Biochemist: This site on a DUF995 domain-containing protein from Variovorax mixes greasy side chains with serines, threonines and arginines across its strands and loops. How does a minibinder cover the nonpolar parts while leaving the polar groups satisfied?

The target sequence is: MQVRIFCSMFFSAMALFPPIAHVTAAEERVYLGKAEIESVLIDKGIESRNRSTGMVSHWIFRPDGRVEFANKSGPGSASGTWVVQTDGLMCVTMLTRTGCRYWFRQGSTLANALGKEPDSPLVAEIAFE

The 63-residue starting binder is: NELEELKEVALNVYDYAYGMGWDHPDHPPSSISEEEQQEELKKYVKENKEYLEKLLKKAKEAQ

The predicted pose of the binder on its target:
């Protein structure tokens, strides 16, 4: 007794036009220059959430180039210095470390990254107090 | 010595909070001296010694 399975080929005569994808423009990163960074950060309390660790910290950038840090995921506070270059690279020196970030808006979100590319690694997301 | 170990723990806490991007090749010189930075680190360790000792103990127990 031989059983043959016939695969019927269903060929739909669909419209020959490719589907028109509604490309909703993803919100792109808008990187901030020096003047913009100073305008949004100076004398403002901010919360920073590190994307990789989830640690939360509080920062105040002073107009004299001093910066105040407070750990929010544990105890501790420190002070250091900051500077921002004309291209928007902001560097913080604190506790014998110097680290630098570019800052961007993406929609209503403020964040920072290791570089200025659209896909530069995001480091931290910012909320204002 | 314990002071140097506590400094290392303190720097790890800071690295976790602030994140990466150390030693960016284009960073400008700091306006504070290395001596001032070391004094701030010592101050941080002194002010948070008990917390940092707990973290150090946990790290040694995990080894």
């Amino acid at each position: 007794m031989q059983v043959r399975i016939f695969c019927s080929m269903f060929f739909s005569a669909m419209a020959l036009f490719p589907p028109i994808a509604h490309v909703t423009a993803a919100e792109e990163r808008v990187y901030l220059g020096k003047a913009e960074i100073e305008s949004v950060l100076i004398d403002k309390g901010i919360e920073s959430r590190n994307r990789s660790t989830g640690m939360v910290s509080h920062w105040i950038f002073r107009p004299d180039g001093r910066v105040e840090f407070a750990n929010k995921s544990g105890p501790g506070s420190a002070s250091g210095t900051w500077v921002v270059q004309t291209d928007g690279l902001m560097c913080v020196t604190m506790l014998t470390r110097t680290g630098c970030r570019y800052w961007f808006r993406q929609g209503s979100t403020l964040a920072n990254a290791l570089g200025k590319e659209p896909d530069s690694p995001l480091v931290a997301e910012i909320a204002f107090e | 010595n314990e002071l140097e170990e506590l400094k290392e723990v303190a720097l790890n806490v800071y690295d976790y909070a602030y994140g990466m991007g150390w030693d960016h090749p284009d960073h400008p010189p700091s306006s504070i001296s290395e001596e001032e930075q070391q004094e701030e680190l010592k101050k941080y360790v002194k002010e948070n010694k008990e917390y940092l000792e707990k973290l150090l103990k946990k790290a040694k127990e995990a080894q």

Structural biologist: It meets the site with two helices and the long loop between them. All structures and outcomes here are computed, so statements about binding describe how good a modelled interface looks, without support from experiment. Each trial is compared with the reference, meaning the best design so far.

Biochemist: What does G21N do in the binder's loop?

Structural biologist: It is predicted to leave binding about the same. Gly21 only grazes the target around Thr98 and Gly99, and asparagine does likewise, so the added amide appears to find no useful partner. The starting design remains the reference.

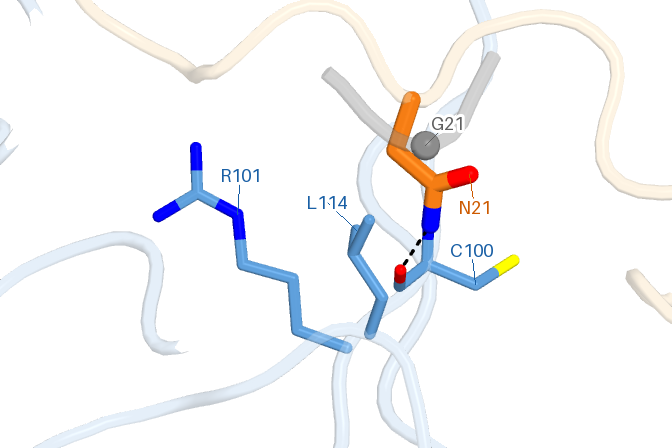
G21N near target Cys100, Arg101 and Leu114, with the old residue in gray, the new in orange and the target's residues in blue. The close-ups each come from a single predicted structure, whose polar contacts are dashed; the description keeps to bonds found in a majority of the models.

Biochemist: And E34D+L41K, in the second helix?

Structural biologist: That pair is predicted to destabilize the complex severely. In the reference, binder Leu41 rests against target Leu95 and Thr96, while Glu34 hardly reaches the target. The variant has no reliable bound arrangement. A charged lysine beside a leucine is a plausible cause, though the two substitutions are not separated.

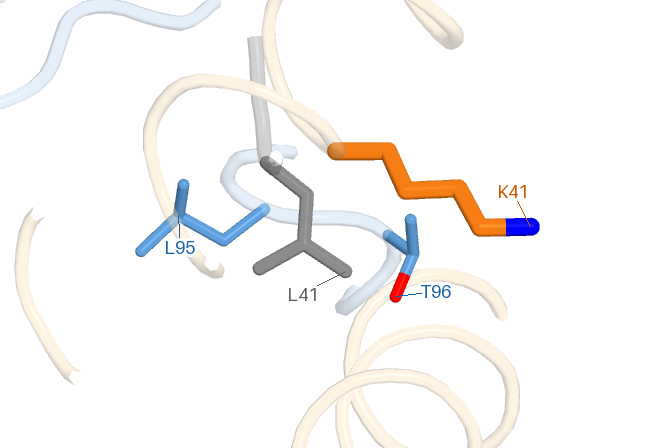
L41K overlaid on the reference pose, beside target Leu95 and Thr96.

Biochemist: What about L41F alone?

Structural biologist: It is predicted to diminish binding. Phenylalanine keeps the position nonpolar, but the variant cannot be placed with confidence. I infer that shape matters against target Leu95 and Thr96, where a broad, rigid ring may fit less well than leucine.

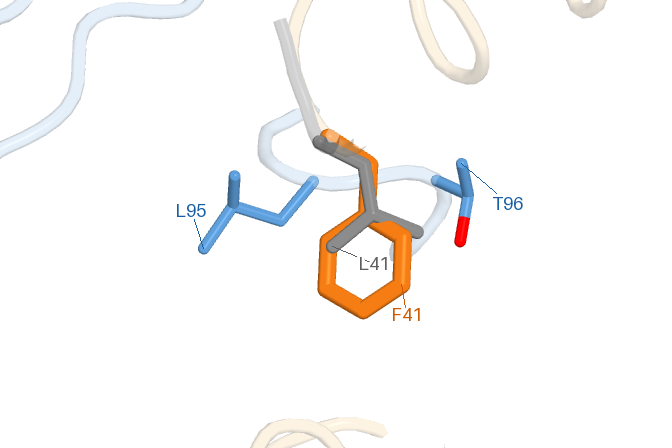
L41F superimposed on the reference pose, with target Leu95 and Thr96.

Biochemist: How does Y14F+D23Q fare, in the first helix and the loop?

Structural biologist: Predicted binding is essentially unchanged. Binder Phe14 covers the same target residues as the tyrosine, namely Trp59, Phe69, Met94, Leu95 and Arg97, so the hydroxyl looks dispensable. Binder Gln23 keeps the backbone-to-backbone hydrogen bond with target Thr98 and adds a side-chain bond to that backbone, without net benefit.

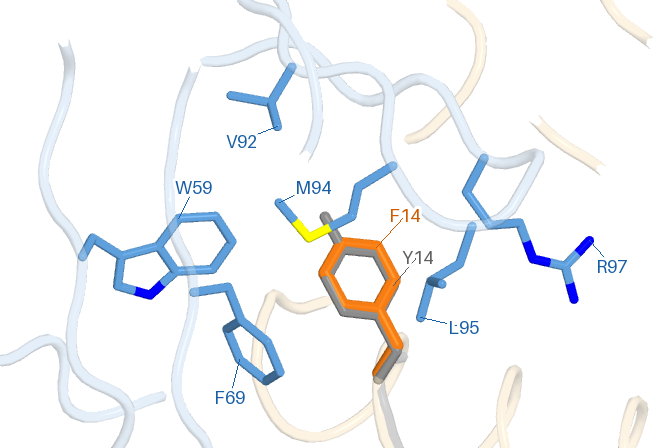
Y14F among target Trp59, Phe69, Val92, Met94, Leu95 and Arg97.

Biochemist: And Y14R at the same position?

Structural biologist: The complex is predicted to be about as stable as before. Binder Arg14 gives up target Trp59 and Phe69 and brings a like charge near Arg97. However, it still lies along Met94, Leu95 and Arg97, and it hydrogen bonds to the Leu95 backbone, which may offset those costs.

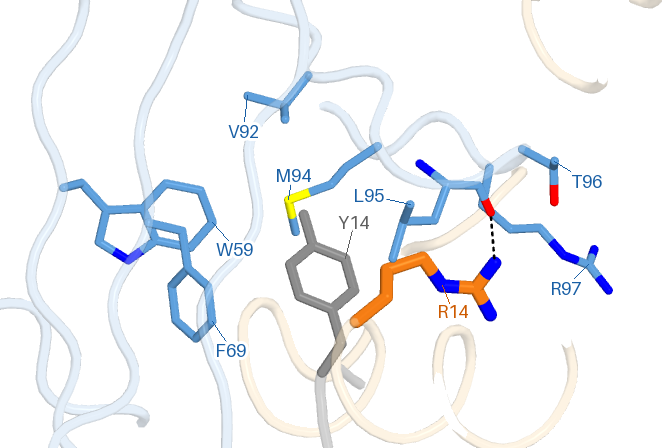
Y14R with target Trp59, Phe69 and the stretch from Met94 to Arg97.

Biochemist: What happens with Y18S+P28I?

Structural biologist: Together they are predicted to diminish binding greatly. Binder Tyr18, ending the first helix, contacts target Trp59, Val92, Gly99 and Arg101, while Pro28 in the binder's loop sits on target Val83, Gln85 and Cys91. The variant has no dependable placement. Removing a large ring and freeing a proline-constrained backbone could each matter, and this trial cannot divide the blame.

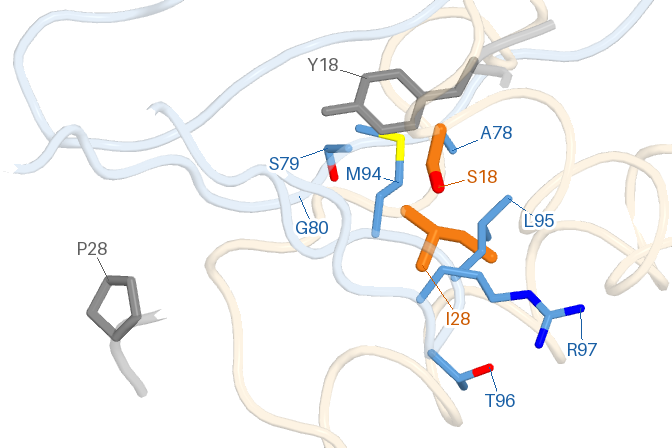
Y18S+P28I overlaid on the reference pose, with target Ala78 to Gly80 and Met94 to Arg97.

Biochemist: How about G21I+Y44T?

Structural biologist: This combination is predicted to destabilize the complex sharply. Binder Tyr44, in the second helix, normally lies over target Gly76, Ser77 and Leu95. Threonine may be too short to span that patch, and isoleucine may strain the loop where glycine turns easily. Without a trustworthy bound model, both ideas remain guesses.

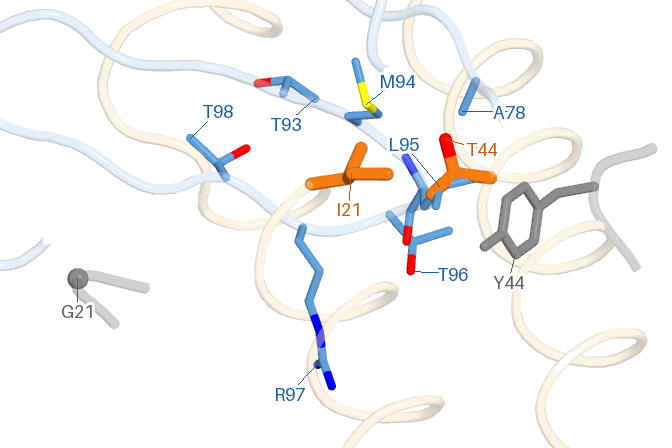
G21I+Y44T laid over the reference pose, with target Ala78 and Thr93 to Thr98.

Biochemist: What comes of D15A+A17M in the first helix?

Structural biologist: Little change in binding is predicted. Binder Asp15 loses its salt bridge to target Arg97. Meanwhile Met17 reaches target Met55, Ser57 and Asn71, as well as the Phe69 that alanine touches. Some neighbouring contacts shift too, and the wider packing may compensate for the missing charge pair.

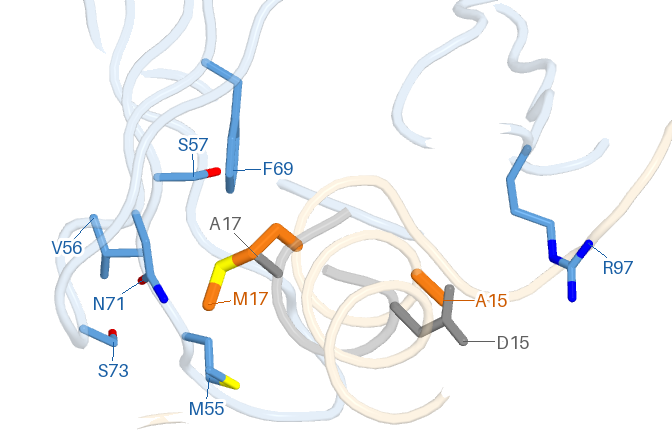
D15A+A17M with target Met55, Ser57, Phe69, Asn71 and Arg97.

Biochemist: And G19S+Q37T?

Structural biologist: The pair is predicted to diminish binding, so the starting design is still the reference. Binder Gly19, in the loop, only skims the target, whereas Gln37 in the second helix leans on target Thr93 and Thr96. The new contacts are uncertain. A shorter, branched threonine could lose that reach, or serine could restrict the turn.

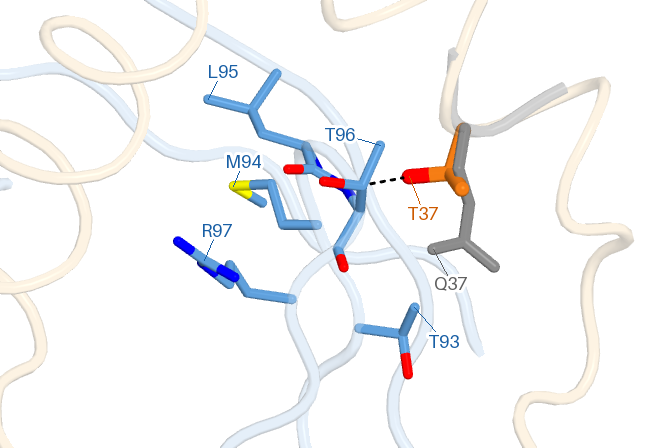
Q37T beside the target segment from Thr93 to Arg97.

Biochemist: What does W22D+H27Q do in the loop?

Structural biologist: It is predicted to boost binding greatly, and both substitutions enter the reference. Binder Trp22 lies on target Arg97, Thr98 and Gly99, which Asp22 merely brushes. Gln27 keeps the histidine's contacts with target Thr98 and Cys100 but drops Cys91, and the backbone of binder Gly19 gains a hydrogen bond to target Arg101. These contacts hardly explain so large a gain. An acid may suit the nearby arginines, but neither substitution is tested alone.

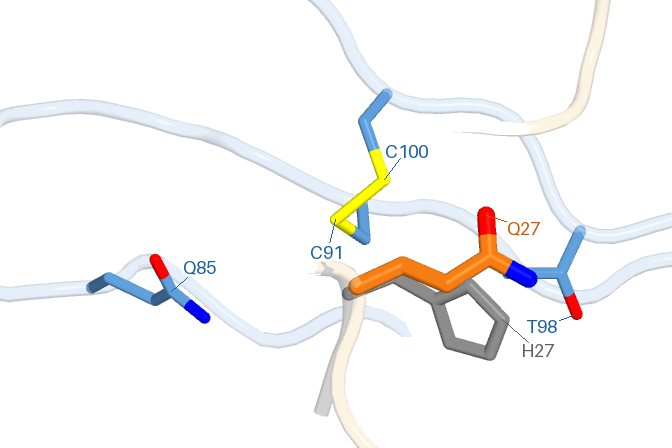
H27Q with target Gln85, Cys91, Thr98 and Cys100.

Biochemist: From that reference, what about S31R+Q37G?

Structural biologist: It is predicted to destabilize the complex badly, and no convincing bound structure emerges. Binder Ser31, in the loop, is only marginally in touch with target Thr81. Glycine at 37 removes the side chain lying on target Thr93 and Thr96 and tends to loosen helices. Both trials replacing Gln37 fare worse, which suggests it matters, although each carries another substitution.

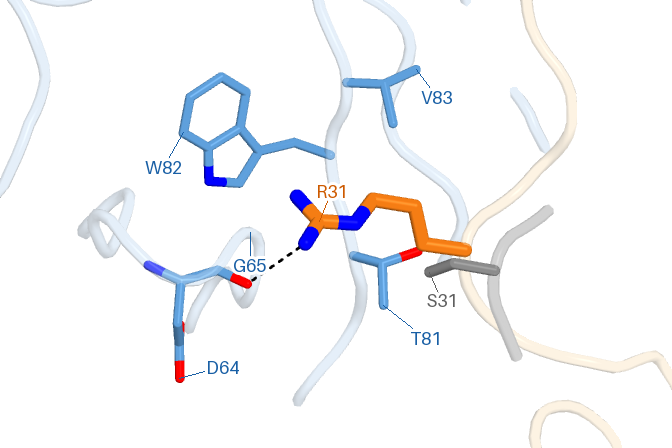
S31R near target Asp64, Gly65, Thr81, Trp82 and Val83.

Biochemist: How does D15Q compare?

Structural biologist: This substitution is predicted to diminish binding steeply. A neutral amide cannot reproduce the salt bridge to target Arg97, and the variant's placement is unresolved. Yet alanine at 15 is tolerated alongside A17M in the starting design. The charge pair therefore seems important in this reference, with its value depending on the surrounding sequence.

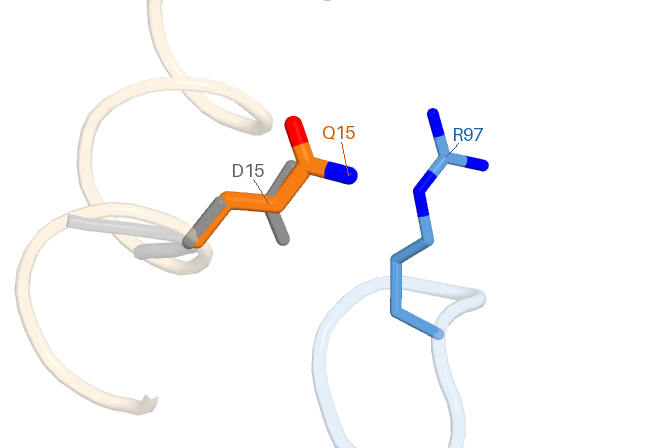
D15Q opposite target Arg97.

Biochemist: What about Y18S by itself?

Structural biologist: It is predicted to stabilize the complex substantially, and it is carried forward. Binder Ser18 keeps only target Trp59 from the tyrosine's contacts, giving up the hydrogen bonds to Gly99 and Arg101. But binder Met20 now settles onto target Trp59, Val92 and Gly99. The small serine apparently makes room for a flexible, nonpolar neighbour to take over the ring's patch. That casts suspicion on P28I in the earlier pair, though the loop sequence also differs between the trials.

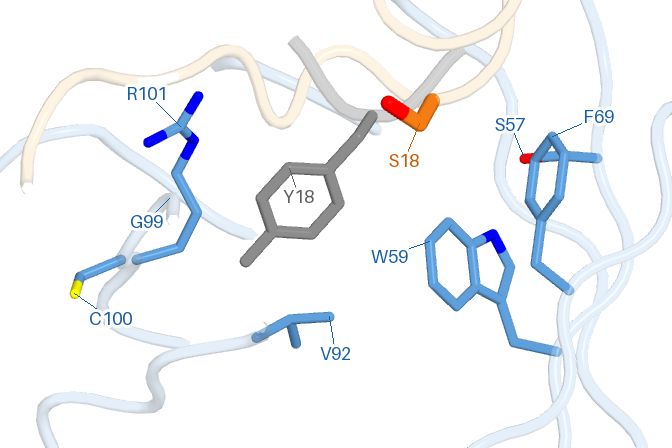
Y18S with target Trp59, Val92, Gly99 and Arg101.

Biochemist: And L41Q on this background?

Structural biologist: It is predicted to diminish binding markedly. Binder Gln41 retains target Thr96 but loses Leu95. Farther away, binder Met20 loses its hydrogen bond to target Arg101, and Asp22 and Asp23 lose theirs to target Thr98. Taken with the lysine and phenylalanine variants, this suggests that position 41 needs both leucine's greasiness and its shape.

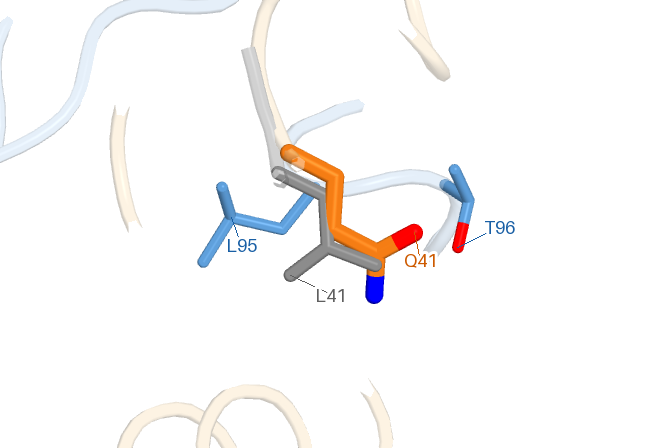
L41Q next to target Leu95 and Thr96.

Biochemist: What is the result of Y16K+D26G?

Structural biologist: The pair is predicted to boost binding and joins the reference. Binder Lys16, in the first helix, keeps the hydrogen bonds from its backbone to target Asn50 and Thr53, and adds packing against Thr53. In the loop, Asp26 has no lasting contact, and Gly26 just grazes target Thr98. Binder Ala17 also picks up target Met55, and Pro28 regains target Cys91. Glycine may ease the loop's turn, but the credit belongs to the pair.

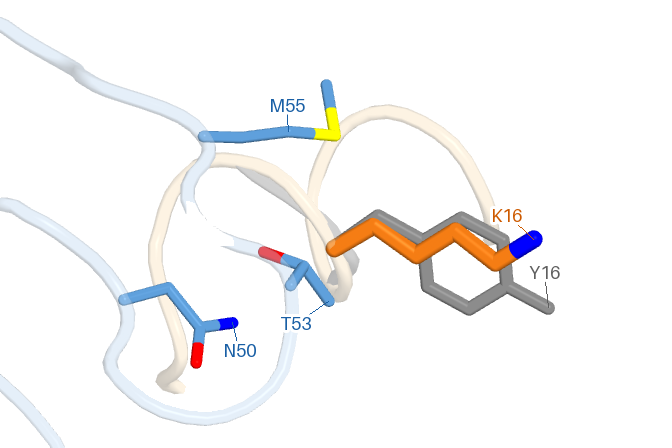
Y16K beside target Asn50, Thr53 and Met55.

Biochemist: What does L11M do in the first helix?

Structural biologist: Predicted stability stays about level, so leucine is kept. Binder Leu11 touches target Leu95 and Arg97, while methionine holds only Arg97. Binder Ala17 gains contact with target Phe69, perhaps balancing the loss.

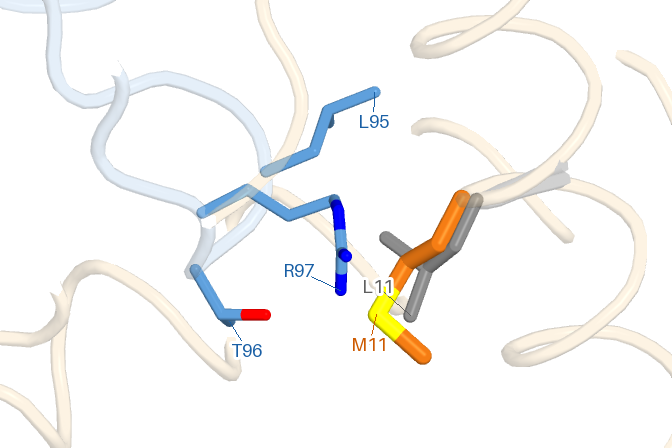
L11M with target Leu95, Thr96 and Arg97.

Biochemist: And Y44F in the second helix?

Structural biologist: It is predicted to make no appreciable difference to binding, and the reference stands. Phenylalanine covers target Gly76, Ser77 and Leu95 just as tyrosine does, and binder Ala17 again gains target Phe69. The ring seems to do the work at position 44, with little help from the hydroxyl.

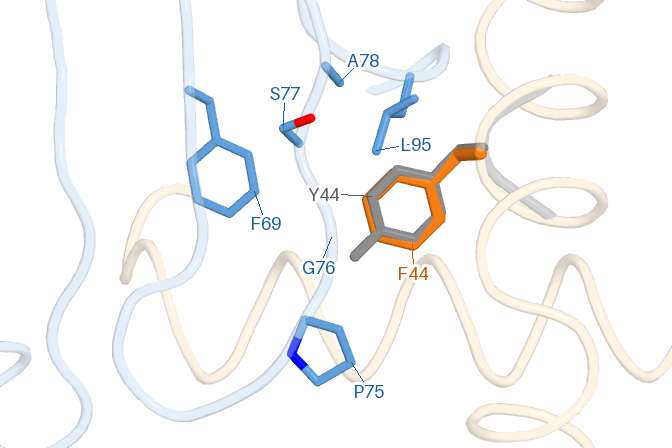
Y44F with target Phe69, Pro75, Gly76, Ser77 and Leu95.

Biochemist: How does Y14I+D23Y turn out?

Structural biologist: It is predicted to destabilize the complex heavily and is not kept. Binder Ile14 holds target Phe69 and Leu95 but loses Trp59 and Met94. In this reference, binder Asp23 hydrogen bonds with the backbone of target Thr98 and Cys100 and forms a salt bridge with Arg101, whereas Tyr23 makes no persistent contact. Binder Met20 also slides away from Arg101. Either substitution could be responsible, since both positions accept other residues in the starting design.

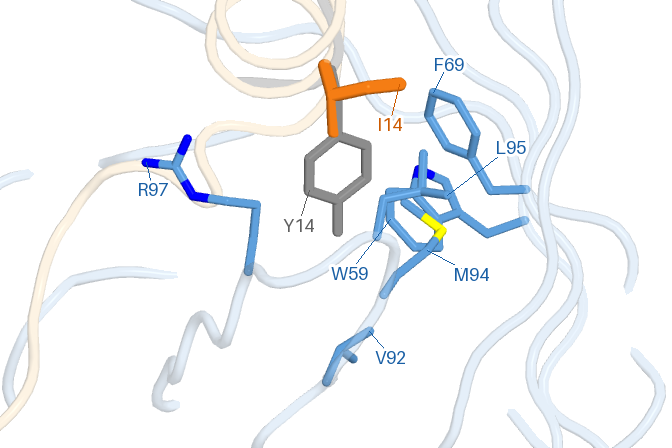
Y14I amid target Trp59, Phe69, Val92, Met94, Leu95 and Arg97.

Biochemist: Which design is best overall?

Structural biologist: The one carrying Y16K+Y18S+W22D+D26G+H27Q. Together these substitutions are predicted to boost binding greatly over the start, and the interface is modelled with confidence.

Its sequence is: NELEELKEVALNVYDKASGMGDDHPGQPPSSISEEEQQEELKKYVKENKEYLEKLLKKAKEAQ

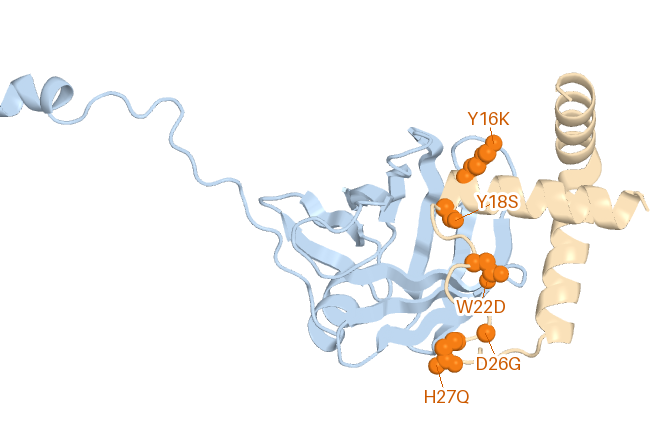
The whole final complex, with the target in pale blue, the binder in pale orange and the side chains that differ from the start as orange spheres.

Biochemist: So what does this target want from a binder?

Structural biologist: The predictions favor nonpolar cover around target Leu95, supplied by binder Leu11, Tyr14, Leu41 and Tyr44. Position 41 looks strict, with leucine preferred over every alternative tried. Position 11 also accepts methionine, position 44 takes tyrosine or phenylalanine, and position 14 tolerates phenylalanine or a long arginine, at least in the starting design. For the patch at target Trp59, Val92 and Gly99, they favor a small serine at binder position 18, with Met20 providing the packing.

Around that core, they favor acids facing the target's arginines, with binder Asp15 at Arg97 and Asp23 at Arg101, and a loop whose residues 22 to 24 hydrogen bond along the backbone of target Thr98. Binder Asp22 with Gln27, and Lys16 with Gly26, are supported as pairs.

They argue against a polar or aromatic residue at 41 and against neutralizing Asp15 without compensation. More tentatively, because the evidence comes from paired substitutions, they disfavor replacing Pro28 or Gln37, putting beta-branched residues at 14 or 44, and placing a bulky ring at 23.